Designing an antibody Fv against a PqqD family protein from Microbacterium

The binder covers a surface where edge strands, a charged loop and the face of a helix meet, so greasy patches sit beside acidic and basic side chains. The target is a PqqD family protein from Microbacterium, and the binder is an antibody Fv. Structures and outcomes alike are computed, not measured: each mutation is judged by how a structure prediction model scores the interface with and without it.

Target: MSIGVAPSVGVEIADDAVYAAALPDGPIIVLRDSAQLIWQEAVGRERDQAIAAIAGLTGEAEGAISGPFHAFVDELVALGLLRED
Starting design: VH: QVQLVQSGGEVKKPGASVKVSCKASGYTFKTAFVSWVRQAPGQGLEWMGWIIERLRTTNYEQKFQGRVTMTTDTSTGTAYMELRSLTSDDTAVYYCARDDDGETGIDFLGNYGVWGQGTTVTVSS VL: DIQLTQSPDSLAVSLGERATINCKSSQSLSYSSPGKYWFAWYQQKPGQPPKLLIYWASTRQSGVPDRFSGSGSGTDFTLTISSLQAEDVAVYYCQQALDQTLTFGGGTKVDIK

Structure prediction before any mutation:
């Protein structure tokens, strides 16, 4: 299952943050630091592929990334900002 | 720990303006929402609006449109709320607030985990 | 605009007994189903700023005692204090965060009977 931006969610990616908003006038979140990295590597990938990509970029072990990664995706899917196909 | 420290109380005459400051310690305001909420004596909480510097975006409650200006100074980590054309109905404690994003790096608009101590503004003739 | 109606306006509860506060929204506070609700509860004691208790309708903020719980779905939300303590005497506010304009309920004053 591939991770995507949920329907009717707008995203703006900046150097220092990702902004996601449920359009037209719904909830907004801002993602910085590790949360920004997780979002940017997750969208368009399956969970295992995203974890591997993050491990490659950070030098962290996949086992250390896996828990926080799954918690992040699960939470944002529950909030309606991400989806998995 | 994020802390929000606000400017001191003020006494104003009707028709004047007030500018309340809210200084963050431990965080920058650039990528974070800062919200302003007021509370008249004996009354409930009234949301006034929010600002996010990085997006150069403000959103004001309709009743304050045209009378309120929210700004930030990222060099000092300070948010400001200016309310113009004051009346006695504007007598209140003014709070700044934001999400306590802690270590996660996610800021949810409206989850006010961190509040300033409040600034009392009294409008009297 | 989303309206929040709290009930009751005030209530008195004996120490150690259950306090229940209700908040009704004029529209559903779920962005997606099944999702979390964009809804929070705050406690305010005299002379203090509000304190976040519950967010996403049922998630307890760090440091909030287990006797506080939030429940509900869609438009109907409840804050429960399972065993009222003296330090729980306060005004409680609900809040919605669905639509970028952040509406608070009118408040519920909780006192010891």

Numbering is sequential along each chain. Binder residues carry the prefix H: or L:, and target residues have none.

In the starting model, the heavy chain covers the strands and R32. H:R54 forms a salt bridge with D16 and lies against Y19, H:D101 forms one with R32, and H:I106 sits among L31, A35 and F72. The light chain covers the loop from D25 to I28 and the helix around E75, A78 and L79, largely through aromatic side chains such as L:W38 and L:W56. Each round makes one mutation on the baseline, the best design so far, and a mutation is kept only if the model rates it more likely to bind.

1. The first round makes the mutation H:I52A in CDR-H2. H:I52 rests against Y19. By the model, the mutant is about as likely to bind as the baseline, which stays as it is. A52 has no steady contact with the target, and the backbone hydrogen bond from H:T31 to R32 also disappears. H:R54 and H:L55 still cover Y19, which may be why the smaller side chain costs so little.

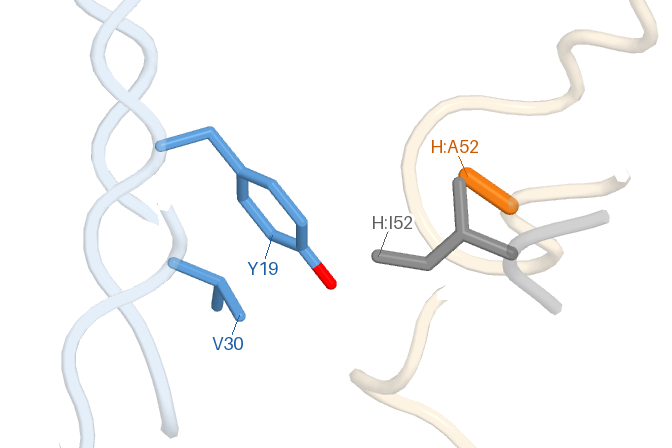
H:I52A in close-up, old side chain gray, new one orange and target residues blue, with Y19 and V30 drawn. These views use one predicted model apiece and draw its polar contacts as dashes; a bond that most other predictions lack is treated as absent in the text.

2. Nearby in CDR-H2, the mutation is H:R54W. H:R54 pairs its positive charge with D16 and also lies along Y19. The mutant is less likely to bind, by the model, and the baseline stands. W54 leans on E12 and Y19 but cannot replace the salt bridge, a probable part of the cost. The whole pose shifts too: H:T31 loses its contacts with A17 and R32, while H:D99 gains a salt bridge with R32 and L:Y31 reaches E75. The result therefore can't be pinned on the lost charge pair alone.

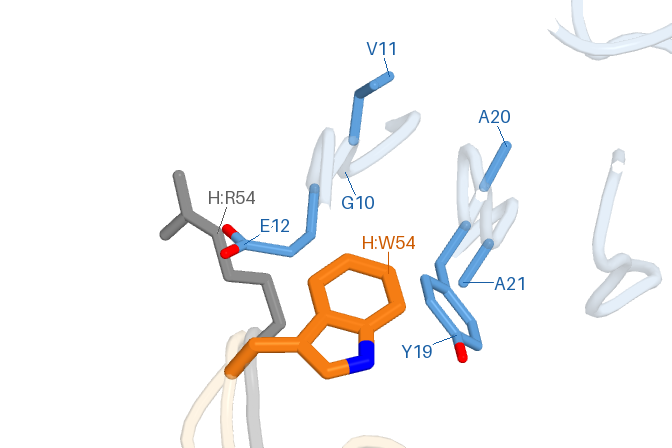
H:R54W, with the old binder laid onto the new pose, near E12, Y19 and neighboring strand residues.

3. The mutation H:Y112L falls near the end of CDR-H3, where H:Y112 has no steady contact with the target. The model rates this version more likely to bind, and it becomes the baseline. L112 does not reach the target either. Elsewhere, H:I106 gives up A35 and H:L109 loses a backbone-to-backbone hydrogen bond with I28, so the contacts do not explain the gain.

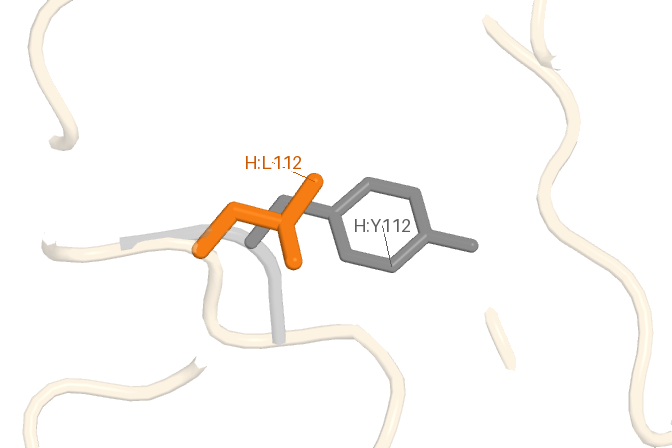
H:Y112L in CDR-H3, with no target residue close enough to be drawn.

4. In CDR-H1, the mutation is H:T31W. In the current baseline, H:T31 lies against A17 and hydrogen-bonds to R32. By the model, binding is neither more nor less likely, so the baseline is unchanged. W31 spreads over D16, A17 and R32 but no longer makes the hydrogen bond. Broader contact may simply offset the lost polar one.

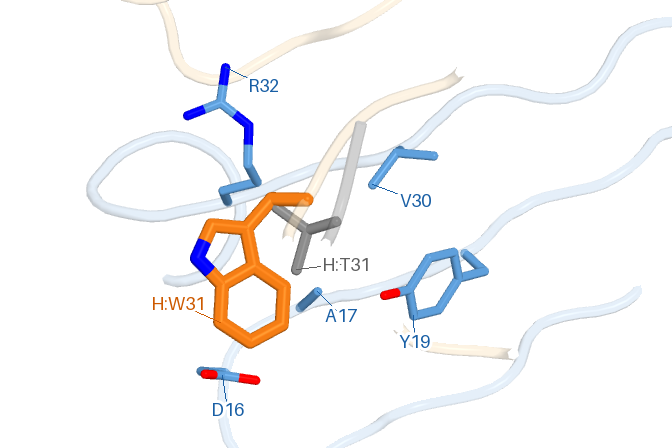
H:T31W beside D16, A17, Y19, V30 and R32.

5. The next mutation, H:I106M, is in the middle of CDR-H3. H:I106 sits against L31 and F72. The model sees no real difference in how likely the design is to bind, and the baseline holds. M106 keeps both neighbors and adds I29. One nonpolar side chain replaces another of similar bulk, which probably accounts for the even result.

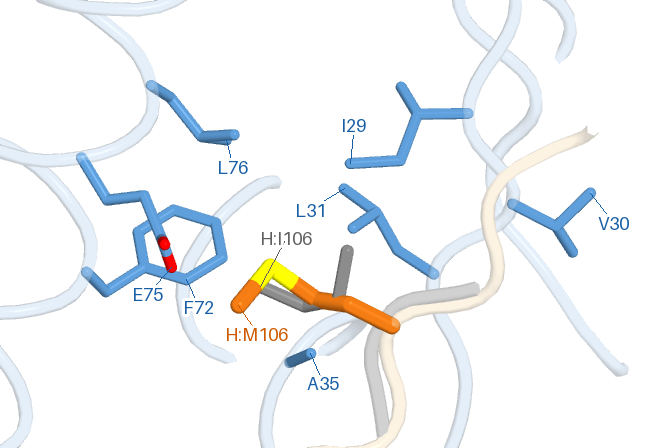
H:I106M among I29, L31, A35, F72, E75 and neighboring residues.

6. H:G102S is a mutation early in CDR-H3, at a glycine with no steady contact with the target. With it, the design is more likely to bind, by the model, and H:G102S joins H:Y112L in the baseline. S102 also stays clear of the target, and no other contact changes. Nothing in the interface accounts for the improvement.

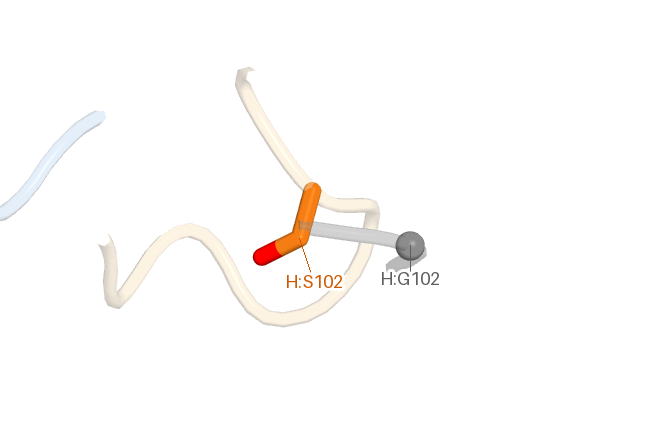
H:G102S in CDR-H3, with no target residue close enough to be drawn.

7. Two positions further on, the mutation is H:T104M. H:T104 only grazes S34 and A35. The outcome is level: the mutant is about as likely to bind, by the model, and is not carried forward. M104 settles firmly against S34 and A35 and adds backbone-to-backbone hydrogen bonding there, while H:K30 gains a salt bridge with D33. Against that, H:T31 loses D16 and its backbone hydrogen bond to Y19, and H:R54 loses Y19. The local gains seem to be offset by losses around CDR-H1 and CDR-H2.

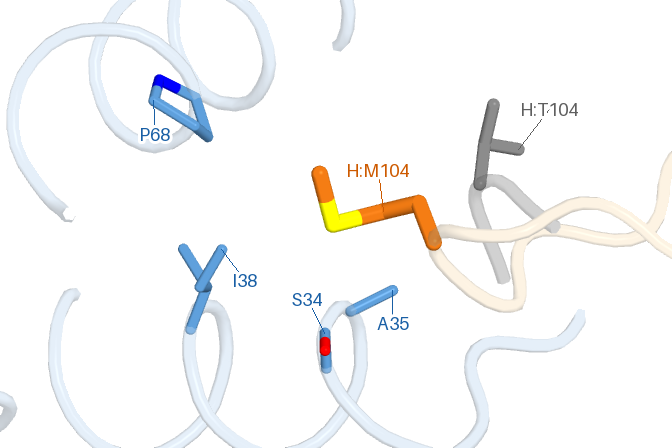
H:T104M beside S34, A35, I38 and P68.

8. At the base of CDR-H3, the mutation is H:R98S. H:R98 places its positive charge close to that of R32, an arrangement that looks unfavorable. Yet the mutant is less likely to bind, by the model, and the baseline stays. S98 makes no steady contact, H:L109 regains its backbone hydrogen bond with I28, and L:S33 touches A78. Relief from like charges should help, so these contacts leave the result unexplained. H:R98 may matter within the binder itself.

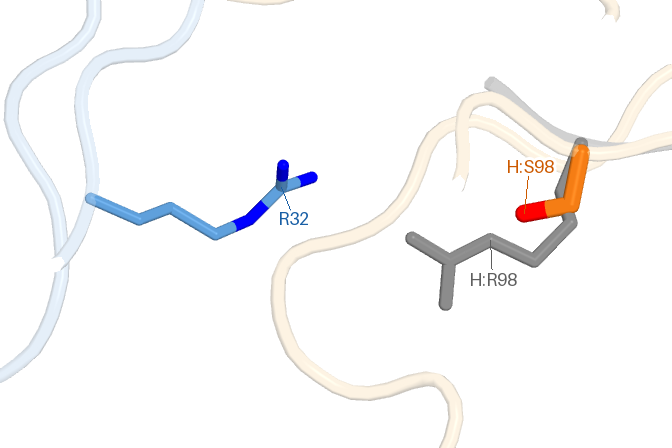
H:R98S in close-up, with R32 drawn.

9. The mutation H:A32Y returns to CDR-H1, where H:A32 makes only slight contact with R32. This version is more likely to bind, by the model, and becomes the baseline, now carrying H:Y112L, H:G102S and H:A32Y. Y32 lies against R32, and an aromatic ring is a plausible partner for a positive side chain. H:I106 also gains I29, E75 and L76, and H:R98 no longer sits close to R32. In exchange, H:G105 loses its backbone hydrogen bond with R32 and H:F108 loses I29.

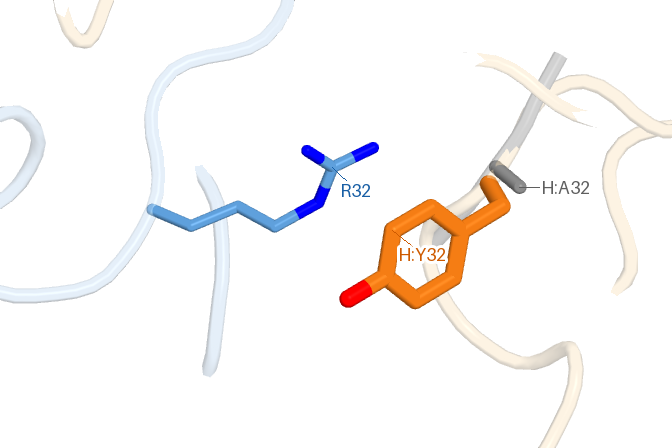
H:A32Y in close-up, with R32 drawn.

10. H:I106 is mutated again, this time as H:I106Y. In the new baseline it touches I29, L31, F72, E75 and L76. The mutant is far less likely to bind, by the model, and is dropped. Y106 keeps all those neighbors, adds L79 and hydrogen-bonds to E75, so a tally of contacts would mislead. A likely reason is that a larger side chain with a polar hydroxyl suits this mostly greasy site poorly, whereas methionine, tried earlier, is nonpolar.

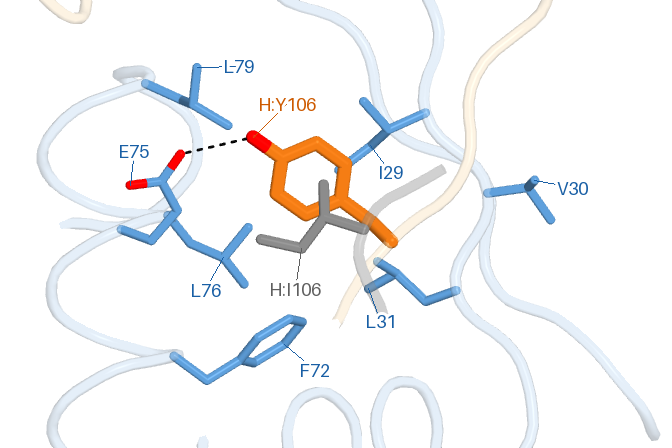
H:I106Y among I29, L31, F72, E75, L76 and L79.

11. On the light chain, the mutation is L:P34S in CDR-L1. L:P34 has no steady contact with the target. The mutant is less likely to bind, by the model, so the proline stays. S34 touches A78 and L79, and the side chain of L:S32 hydrogen-bonds to the backbone of A78, but L:W38 lets go of L79. Losing that large aromatic contact may outweigh the small new ones.

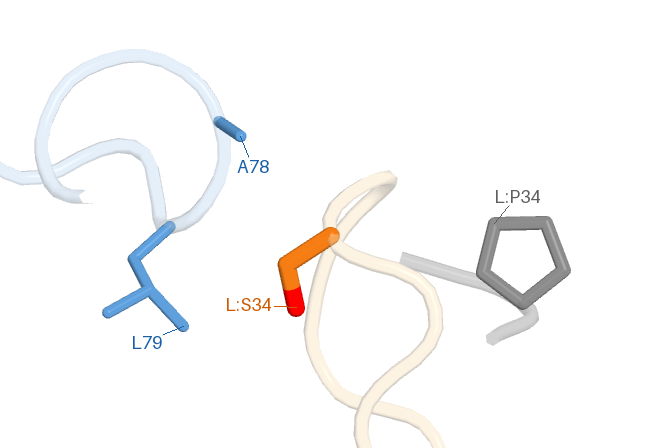
L:P34S, with the old binder laid onto the new pose, near A78 and L79.

12. The mutation L:Y31G, also in CDR-L1, removes a whole side chain. L:Y31 lies against A22, G26 and P27. By the model, the mutant and the baseline are about equally likely to bind, and the baseline is kept. G31 has no steady contact, while L:S33 picks up L79. The tyrosine's contacts apparently contribute little to the prediction.

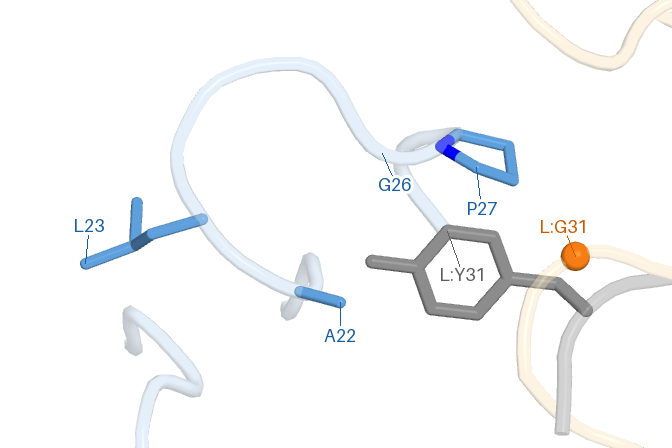
L:Y31G beside A22, L23, G26 and P27.

13. H:T31 is mutated once more, as H:T31H. It now touches D16 and A17, hydrogen-bonds to R32 and makes a backbone hydrogen bond to Y19. The histidine version is less likely to bind, by the model, and the baseline remains. H31 meets D15 and A17, hydrogen-bonds to D16 and makes a backbone hydrogen bond to R32. Around it, H:R54 trades its salt bridge with D16 for one with D15 and leaves Y19. That disturbance of H:R54 may explain the drop.

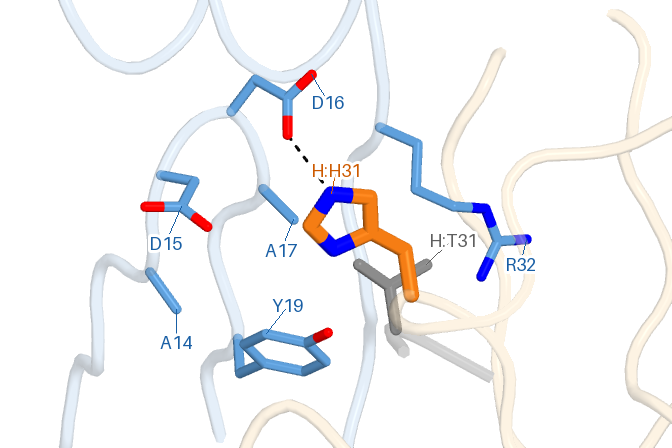
H:T31H beside D15, D16, A17, Y19 and R32.

14. Late in CDR-H3, the mutation is H:N111I. H:N111 has no steady contact with the target. The mutant is far less likely to bind, by the model, and is discarded. I111 does not touch the target either. H:G105, H:F108 and H:L109 gain contacts with R32, I29 and I28, while H:T31 loses D16, A17 and its backbone hydrogen bond to Y19. This mixed exchange doesn't clearly explain so large a fall.

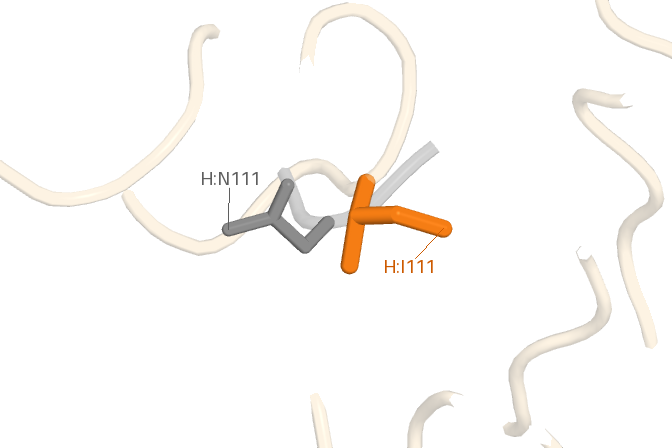
H:N111I, with the old binder laid onto the new pose and no target residue close enough to be drawn.

15. The mutation H:G105S adds a small side chain in CDR-H3. H:G105 lightly touches V30, L31, A35 and F72. Here too the mutant is far less likely to bind, by the model, and the glycine is retained. S105 keeps only a light touch on A35. H:L109 gains contact with I28, but H:T31 loses D16, A17 and its hydrogen bond to R32. There may be no room for even a small side chain at this point.

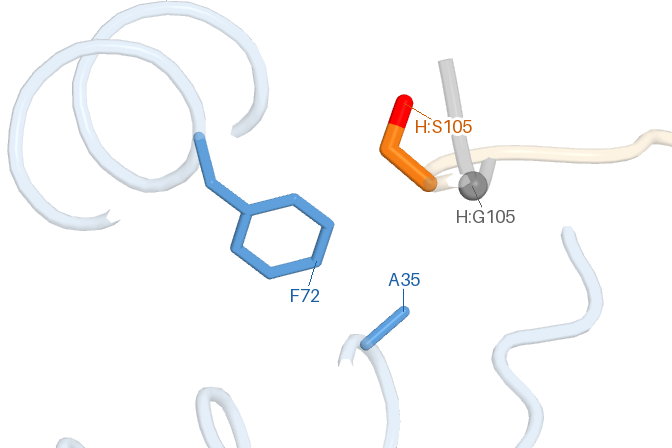
H:G105S beside A35 and F72.

16. The mutation H:L109H concerns a CDR-H3 leucine that makes only light contact with I28. The model finds the mutant about as likely to bind, and the baseline does not move. H109 brushes P27 and I28. The side chain of L:S32 gains a hydrogen bond to the backbone of L79, while L:L98 loses P27. With such slight contact before and after, an even result is unsurprising.

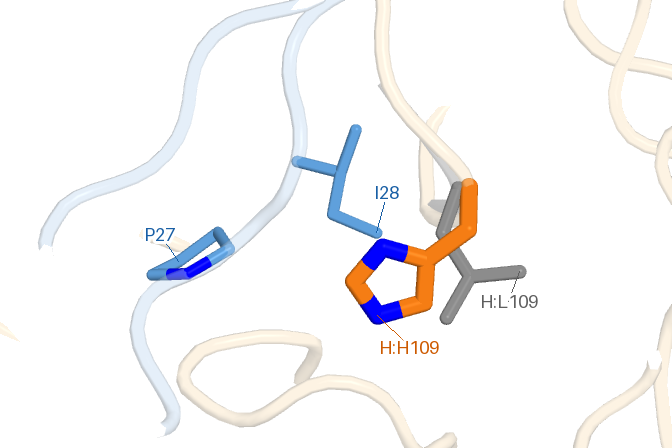
H:L109H beside P27 and I28.

17. The same leucine is mutated to an aromatic residue, H:L109F. The baseline contact is still the light one with I28. This mutant is less likely to bind, by the model, and is not adopted. F109 presses more firmly on I28, and L:S32 again hydrogen-bonds to the backbone of L79. However, L:W38 loses L79, and H:F33 swaps V30 for Y19. The bulkier ring may gain its own contact at the expense of its neighbors.

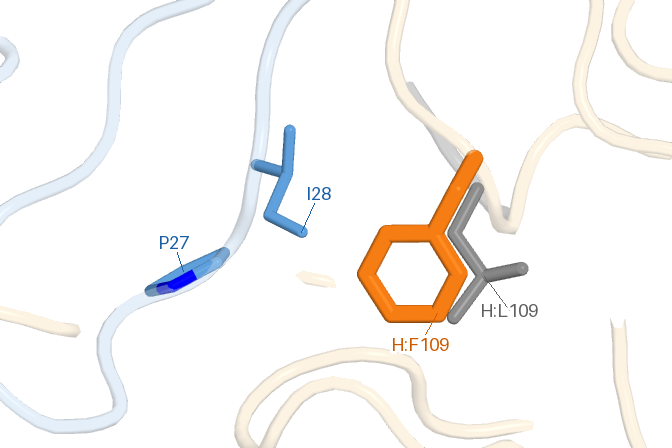
H:L109F beside P27 and I28.

The best design is therefore the baseline set in round 9, with H:Y112L, H:G102S and H:A32Y. By the model, it is far more likely to bind than the starting design.

Final design: VH: QVQLVQSGGEVKKPGASVKVSCKASGYTFKTYFVSWVRQAPGQGLEWMGWIIERLRTTNYEQKFQGRVTMTTDTSTGTAYMELRSLTSDDTAVYYCARDDDSETGIDFLGNLGVWGQGTTVTVSS VL: DIQLTQSPDSLAVSLGERATINCKSSQSLSYSSPGKYWFAWYQQKPGQPPKLLIYWASTRQSGVPDRFSGSGSGTDFTLTISSLQAEDVAVYYCQQALDQTLTFGGGTKVDIK

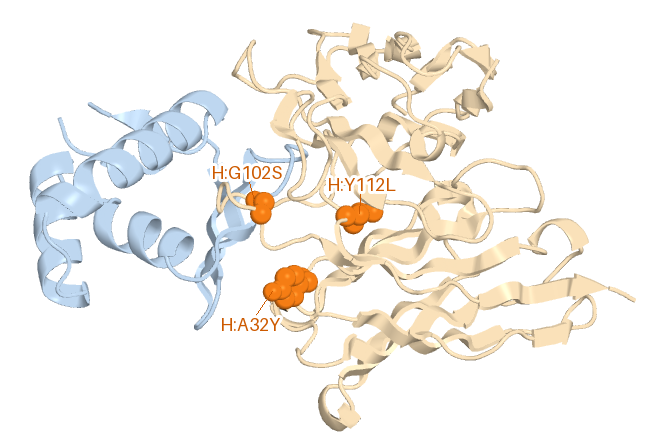
The whole final complex, with the target pale blue, the binder pale orange and the side chains that differ from the start shown as orange spheres.

What this target wants from a binder, as far as the predictions show, is charge matched to charge around a greasy center. R32 is the basic landmark. In the final model, H:D99, H:D101 and H:D107 form salt bridges with it and H:Y32 lies against it, so the predictions favor acidic and aromatic side chains there. The acidic side chains were never mutated, so their value is inferred from the structure. D16 calls for a positive partner, and H:R54 is best kept, though its one replacement also shifted the pose.

The site formed by I29, L31, F72 and L76 favors a nonpolar side chain of moderate size at H:106. Isoleucine and methionine score alike, though on an earlier baseline, while tyrosine is strongly disfavored despite its extra contacts. On the light chain, L:W38 spans P27, I29 and L79, and mutations that pull it off L79 tend to score worse.

Some positions are more forgiving. H:I52 tolerates alanine and L:Y31 tolerates glycine. H:L109 accepts histidine but not phenylalanine, and H:T31 accepts tryptophan, on an earlier baseline, but not histidine.

The predictions advise against a side chain at H:G105, isoleucine at H:N111, and serine at H:R98 or L:P34. Positions that never touch the target still deserve attention: H:Y112L and H:G102S both help without contacting it, for reasons the models leave open. Above all, more contacts do not reliably mean a better predicted binder.